# Shaping a minibinder against a Thermoprotei acetyltransferase

A methionine, flexible and hydrophobic, sat among leucines on a helix of the target, the ribosomal-protein-alanine N-acetyltransferase from Thermoprotei. The starting design, a minibinder of 93 residues, met this surface with a helix and several strands.

Target sequence: MLRIRRAKPSDMEKVAVLEEKCFRYPYPRTLLHMLCALYPELFLVAELGNEVVGYVSAVVKRGDVGHIVSICVDPQYRRRGVGKRLMQEVERVLVELFGVKSIRLEVRVSNIPAINLYKSLGYRIVDKLRNYYPDGEDAYVMYKNVKE

Starting binder sequence: MKVRVVLVLSDNDDVEVEMEEEKFEELIREVVRELREEGYRVVRASSGDVPPGARPVLQYVKRDGSKISRFVVYYEPSTGKYVLVQNYEARAQ

Computed backbone of the complex, before any changes:
């Protein structure tokens, strides 16, 4: 049974391992720990049984803007709705607890599956940042207005 | 007393938060404890280890073969902010 819950500091070792599976340039464990400590309500893990199979981290920036910092689903558990569930729950917390009016994120222009997921959740591409990632890849900035 | 803290995520992205000074000190202690467990050791932070005009606060370094990993905290007088940077030293690829 898939469960979404707030991360605990004790989860950061598992999250760091997962991060290495997801990204060419993974965040170090201490950065993940700092994100969890700064916004504990917005650092969520996805569990299947006792396995952490995904996580999401978000923050609140000036102007009531939620910012999705990172989201990762273990490649072995992709295409099972885990990423959608993580996004839906972090968005709910951003809106309900933090009162954000909009949510933004950056995504590699080549990451078509992630872009399609975000579009299905109501995000739209609004900008492109050149050479955003360490390897020189551009990012799309995607944005969702949560006030209507 | 509140302090303004910037966590650097990448060259082009950071997270800024305002927090109680006591909470910031607790965060730093927890991070340092974890760094020491991972083999980082304290190194004197000098002006050459931080951006021009910034004041170094602390530095932890881990040497792993030819890799050098750093955790640096510095203070920017121009903005009144503490800046936290955690990087691998994968220089000029």
């Amino acid at each position: 049974m898939l469960r979404i819950r707030r991360a605990k500091p004790s989860d950061m070792e598992k999250v760091a391992v997962l991060e290495e599976k997801c990204f060419r340039y993974p965040y170090p464990r201490t950065l993940l720990h700092m994100l969890c400590a700064l916004y504990p309500e917005l650092f969520l893990v996805a569990e299947l049984g006792n396995e952490v199979v995904g996580y999401v981290s978000a923050v609140v920036k000036r102007g009531d803007v939620g910012h999705i910092v990172s989201i990762c689903v273990d490649p072995q558990y992709r295409r099972r709705g885990v990423g959608k569930r993580l996004m839906q729950e972090v968005e709910r917390v951003l809106v309900e607890l933090f009162g954000v009016k909009s949510i933004r994120l950056e995504v590699r222009v080549s990451n078509i599956p992630a872009i399609n997921l975000y579009k299905s959740l109501g995000y739209r591409i609004v900008d492109k940042l050149r050479n955003y990632y360490p390897d020189g890849e551009d990012a799309y900035v995607m944005y969702k207005n949560v006030k209507e | 007393m509140k302090v303004r803290v910037v966590l650097v995520l990448s060259d082009n992205d950071d997270v800024e938060v305002e927090m109680e000074e006591e909470k910031f000190e607790e965060l730093i202690r927890e991070v340092v404890r974890e760094l020491r467990e991972e083999g980082y050791r304290v190194v004197r932070a000098s002006s050459g280890d931080v951006p021009p005009g910034a004041r170094p606060v602390l530095q932890y370094v881990k040497r792993d073969g030819s890799k050098i990993s750093r955790f640096v905290v510095y203070y920017e007088p121009s903005t009144g902010k503490y800046v936290l940077v955690q990087n691998y030293e994968a220089r000029a690829q």

That methionine, the target's Met34, lay against the binder's Leu7, Leu27, Val31 and Phe71. The binder's first helix also reached target residues Arg29, Thr30 and His33, while its second strand ran past the target's Leu38, Val59 and Lys61.

All structures and binding changes here were computed by prediction, and none was measured. Each step made one mutation in the baseline, meaning the best design up to that point.

## Step 1: Leu27→Gln

Leu27→Gln, in the binder's first helix, was predicted to diminish binding. The leucine had rested against the target's Met34, whereas the glutamine variant could not be placed on the target with confidence. A polar amide is a poor partner for methionine, so the loss of a hydrophobic contact was the likely cause. Leu27 stayed.

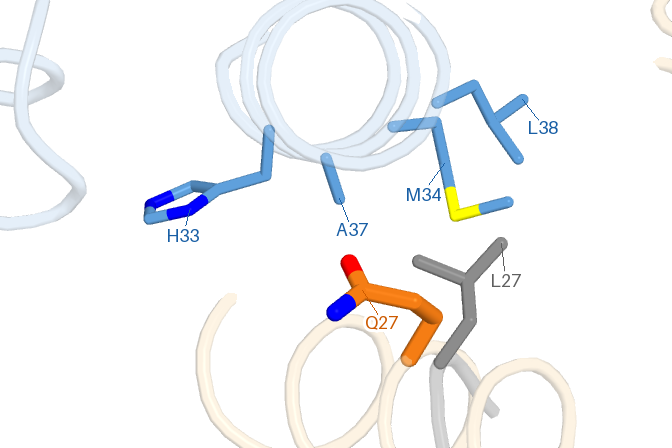
Leu27→Gln, with the old side chain in gray, the new one in orange, and target residues His33, Met34, Ala37 and Leu38 in blue. Throughout, dashed lines are the polar contacts of just the one model drawn; the text counts only contacts that most of the models share.

## Step 2: Phe71→Trp

With Phe71→Trp in the binder's fourth strand, the design ranked lower than the baseline. Phenylalanine had also pressed on the target's Met34, and no reliable complex emerged with tryptophan. Both side chains are aromatic, which suggested that the difficulty lay in fitting the larger double ring. The mutation was dropped.

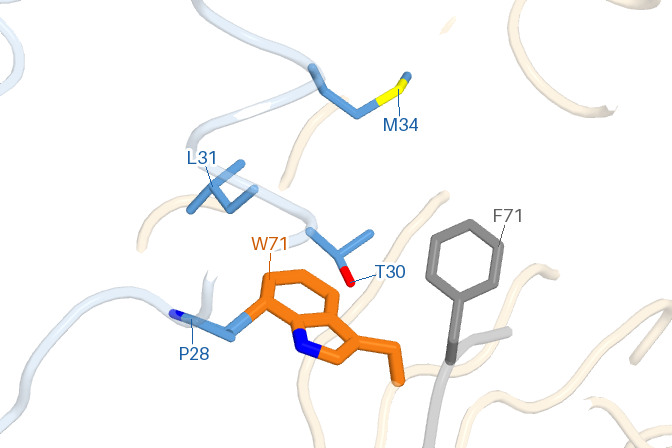
Phe71→Trp beside the target's Pro28, Thr30, Leu31 and Met34.

## Step 3: Val15→Tyr

The second-strand mutation Val15→Tyr underperformed in silico. The binder's valine had made a compact nonpolar contact with the target's Val59. Tyrosine may have been too bulky for that spot, although the variant's position was too uncertain to reveal a clash. The baseline kept valine.

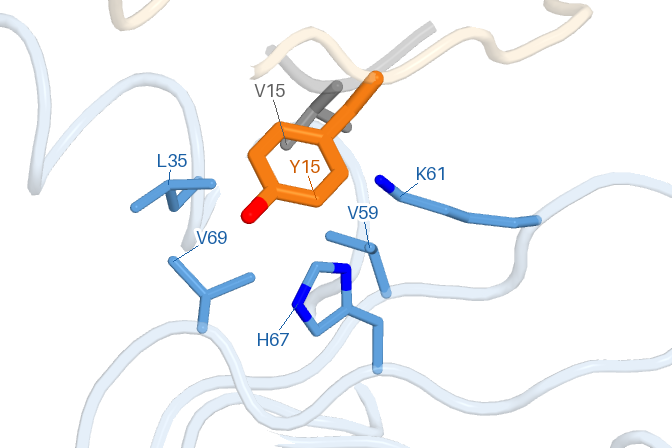
Val15→Tyr with target residues Leu35, Val59, Lys61, His67 and Val69.

## Step 4: Val31→Ile

Val31→Ile, in the binder's first helix, left the modelled interaction about as strong as before. Isoleucine leaned on the target's Met34 just as valine had. Both branch at the beta carbon, next to the backbone, and the extra carbon apparently fitted without adding much. Val31 was retained.

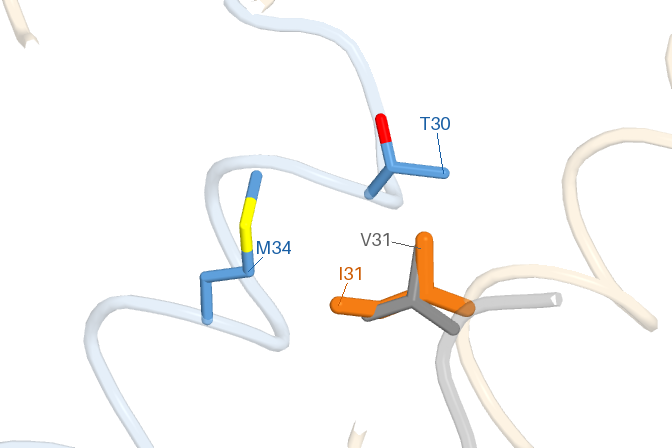
Val31→Ile near the target's Thr30 and Met34.

## Step 5: Leu35→Ser

The modelled interaction got weaker with Leu35→Ser, one turn along the same binder helix. Leucine had lain against the target's Thr30, a polar residue that nevertheless offers a methyl group for packing. The serine variant had no dependable binding geometry, plausibly because a short, polar side chain could not fill that space. Leucine remained.

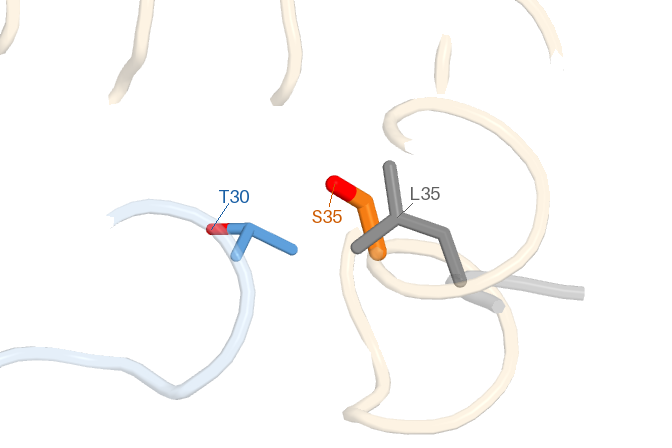
Leu35→Ser and the target's Thr30.

## Step 6: Val31→Met

Val31→Met in the binder's first helix ranked lower and was set aside. Valine had contacted the target's Met34, but with methionine the arrangement of the two proteins was uncertain. Since isoleucine had been tolerated, hydrophobicity alone seemed insufficient here. A compact, beta-branched shape probably suited the position better than a long, flexible one.

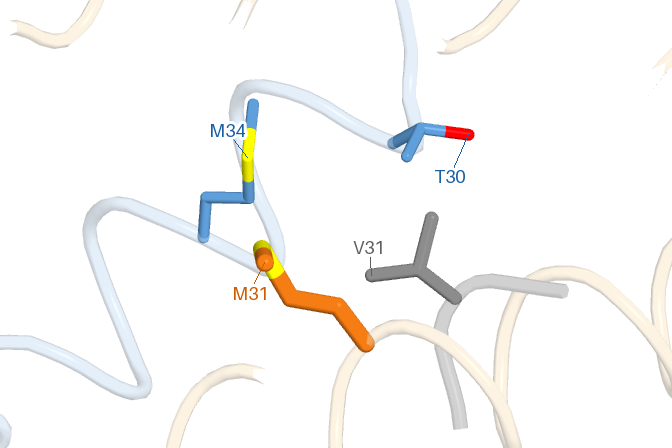
Val31→Met alongside target residues Thr30 and Met34.

## Step 7: Leu84→Ile

Leu84→Ile, in the binder's fifth strand, was predicted to boost binding. Leucine had only grazed the target's Met34, whereas isoleucine settled against it. Elsewhere, the binder's Leu27 gained a contact with the target's Ala37. Leucine and isoleucine are isomers, so the benefit probably came from shape, with the relocated branch bringing nonpolar surface closer to the methionine. This variant became the baseline.

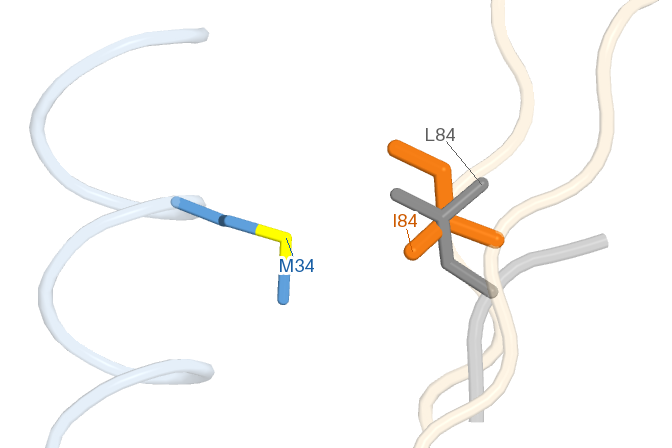
Leu84→Ile next to the target's Met34.

## Step 8: Val8→Arg

With Val8→Arg in the binder's first strand, the modelled interaction got far weaker. Valine had made only glancing contact with the target's Leu31, and the arginine variant yielded no trustworthy complex. That small contact did not explain so large a loss. Replacing a good strand former with a long, charged residue may have disturbed the binder's own fold. Val8 was kept.

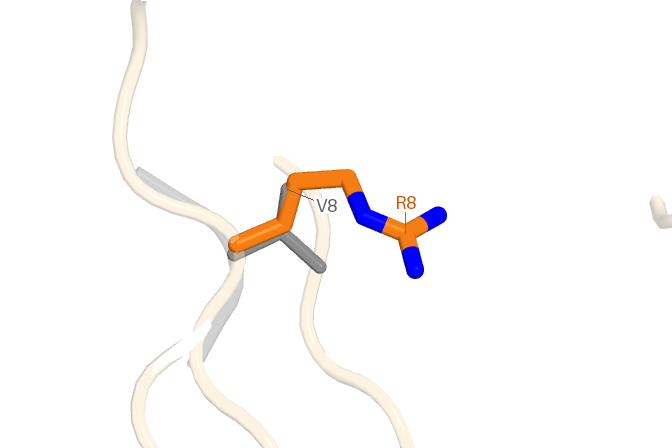
Val8→Arg, with no target residue near enough to be drawn.

## Step 9: Lys81→Arg

The fifth-strand mutation Lys81→Arg ranked about level with the baseline. The binder's lysine had sat near the target's Arg62, placing positive charges close together, while the new arginine made no consistent contact with the target. The swap preserved the charge, which may be why it mattered so little. It was not carried forward.

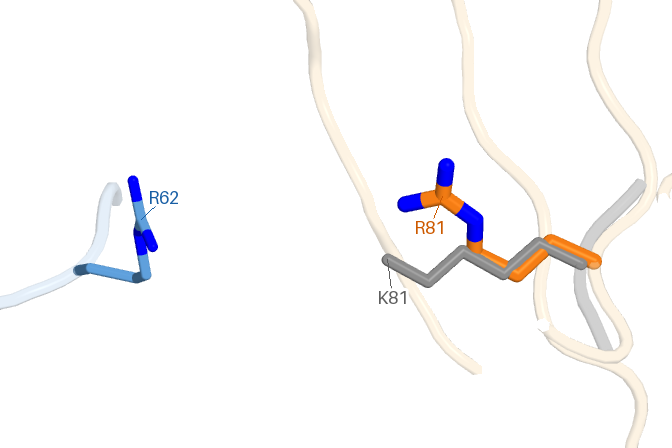
Lys81→Arg with the target's Arg62.

## Step 10: Asp14→Asn

Predicted binding was essentially unchanged by Asp14→Asn in the binder's second strand. In this baseline, aspartate only brushed the target's Lys61. Asparagine formed a backbone hydrogen bond to that lysine, as aspartate had in the starting design. Such a bond needs no particular side chain, and the negative charge here appeared dispensable. The baseline kept Asp14.

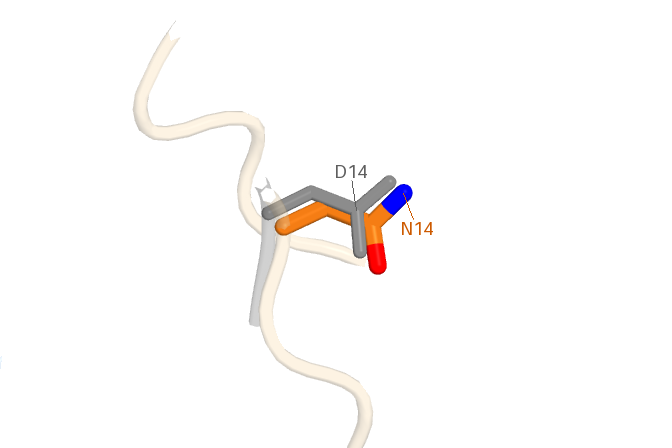
Asp14→Asn, shown without target residues because none lay close enough.

## Step 11: Val15→Glu

Val15→Glu, on the same binder strand, ranked far lower. By this point valine touched the target's Tyr39 as well as Val59, and with glutamate no convincing placement was found. Burying a carboxylate against those side chains would probably cost it its water without supplying an opposite charge. Together with the tyrosine result, this pointed to a need for a small, nonpolar residue, and valine stayed.

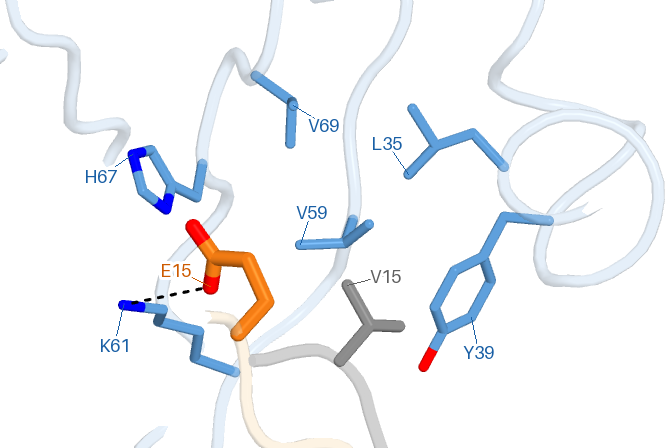
Val15→Glu among target residues Leu35, Tyr39, Val59, Lys61, His67 and Val69.

## Step 12: Glu38→Pro

Glu38→Pro, in the binder's first helix, was predicted to diminish binding sharply. Glutamate had only skimmed the target's Arg29, too little to account for the result, and the variant's binding mode was unresolved. Proline lacks the backbone amide hydrogen that a helix uses for hydrogen bonding, so a distorted helix was a reasonable inference. The mutation was discarded.

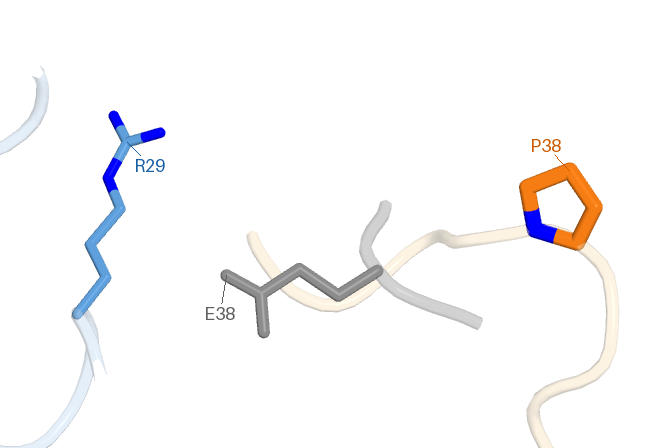
Glu38→Pro near the target's Arg29, with the variant superimposed on the earlier design's pose.

## Step 13: Glu16→Phe

In silico, Glu16→Phe in the binder's second strand underperformed by a wide margin. Glutamate had formed a salt bridge with the target's Arg62, which phenylalanine cannot do, and the variant could not be positioned reliably. Losing the charge pair and putting a large hydrophobic ring in a polar setting may both have contributed. Glu16 remained.

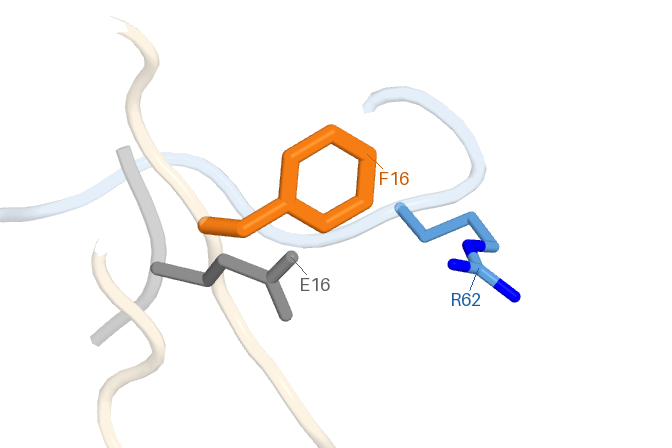
Glu16→Phe beside the target's Arg62.

## Step 14: Glu34→Val

With Glu34→Val in the binder's first helix, the modelled interaction got far stronger. Glutamate had touched the target's His33 and hydrogen-bonded to it. Valine gave up that bond but nestled against the target's Arg29, Thr30 and His33. Charged and polar residues still have carbon surfaces, and a compact hydrophobic group may have covered these at a lower cost in displaced water.

Contacts also shifted elsewhere. The binder's Glu37 gained a salt bridge with the target's Arg29, although the binder's Arg33 came near that same positive charge, and the binder's Ala92 reached the target's Glu106. Meanwhile, binder Leu7 lost contact with target Leu31 and Leu35, as did binder Leu9 with target Leu31. The gain may therefore have reflected a wider resettling of the interface. The variant, which also carried Ile84, became the baseline.

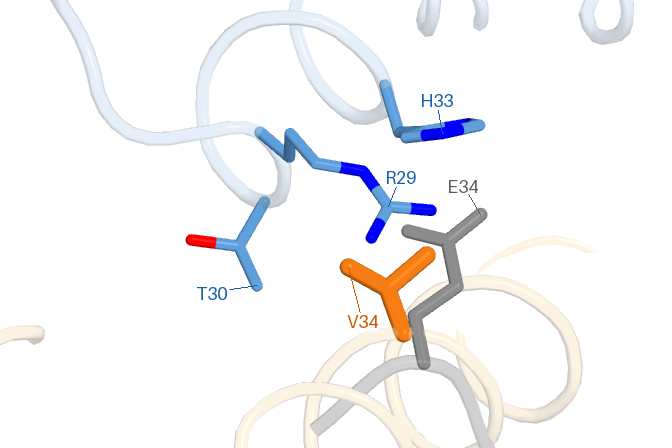
Glu34→Val with target residues Arg29, Thr30 and His33.

## Step 15: Val17→Ala

The second-strand mutation Val17→Ala outperformed the baseline in silico. Valine had rested on the target's Leu38, and alanine, though smaller, touched both Leu38 and Tyr39. The binder's Glu16 gained a backbone hydrogen bond to the target's Tyr39, while the binder's Met19 moved from target Leu38 to Ala37. Trimming the side chain probably let the strand approach more closely. Ala17 joined Ile84 and Val34 in the baseline.

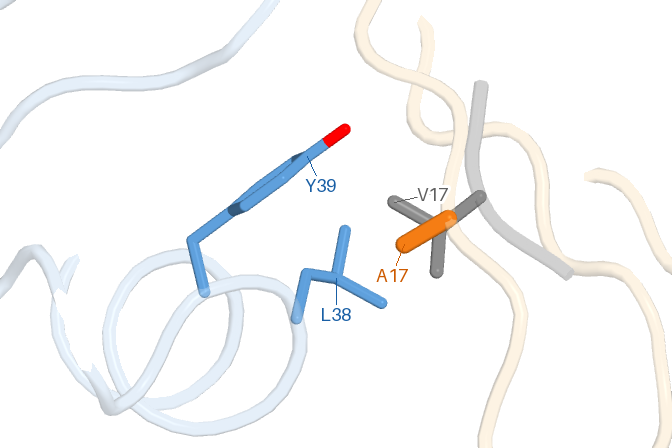
Val17→Ala next to the target's Leu38 and Tyr39.

## Step 16: Glu37→Lys

Glu37→Lys, a charge reversal in the binder's first helix, made little difference to the ranking. Glutamate had paired with the target's Arg29 but also lay near the target's negatively charged Glu13. Lysine found no lasting partner, and Arg29 also lost its contact with binder Val34 and its salt bridge with binder Glu38. Relief of repulsion may have offset these losses, though the contacts did not settle the matter. Glu37 was kept.

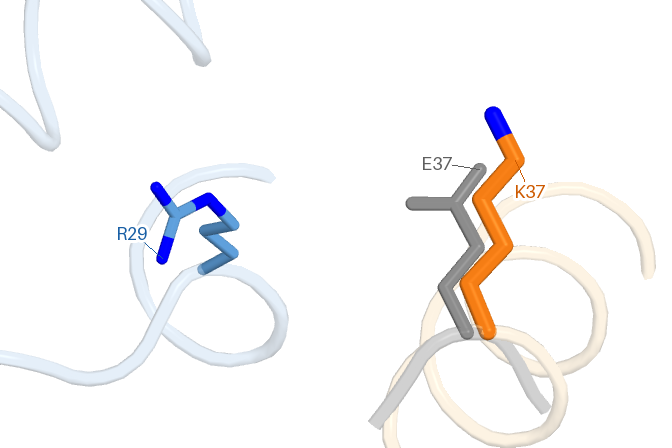
Glu37→Lys and the target's Arg29.

## The resulting design

The best design overall combined Leu84→Ile, Glu34→Val and Val17→Ala. It ranked far higher than the start, and its interface was predicted with confidence.

Final binder sequence: MKVRVVLVLSDNDDVEAEMEEEKFEELIREVVRVLREEGYRVVRASSGDVPPGARPVLQYVKRDGSKISRFVVYYEPSTGKYVIVQNYEARAQ

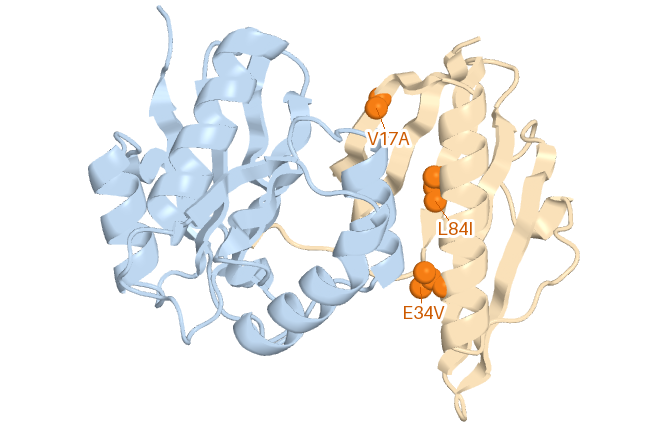
The whole final complex, with the target in pale blue, the binder in pale orange, and side chains that differ from the start as orange spheres.

## What this target wanted from a binder

The predictions favored a closely fitted hydrophobic surround for the target's Met34, supplied in the final binder by Leu7, Leu27, Phe71 and Ile84. Along the target's Arg29 and Thr30, they favored a binder helix with valine or isoleucine at position 31, valine rather than glutamate at 34, and leucine at 35.

On the binder's second strand, the preference was for small nonpolar side chains, Val15 and Ala17, facing the target's Leu38, Tyr39 and Val59, with glutamate between them at 16. The final model also showed a salt bridge from binder Asp13 to target Lys61 and a hydrogen bond from binder Gln86 to target Thr30. The binder's tail, Arg91 to Gln93, lay against target residues including Tyr27, Ser70, Tyr132 and Tyr133. No step tested these binder positions, so their importance remained open.

The predictions disfavored polar or charged replacements at binder positions 8, 15, 27 and 35, larger aromatics at 15, 16 and 71, methionine at 31, and proline in the helix at 38. The polar swaps tried at 14, 37 and 81 changed little. Every predicted gain came from a compact nonpolar side chain no larger than the one it replaced.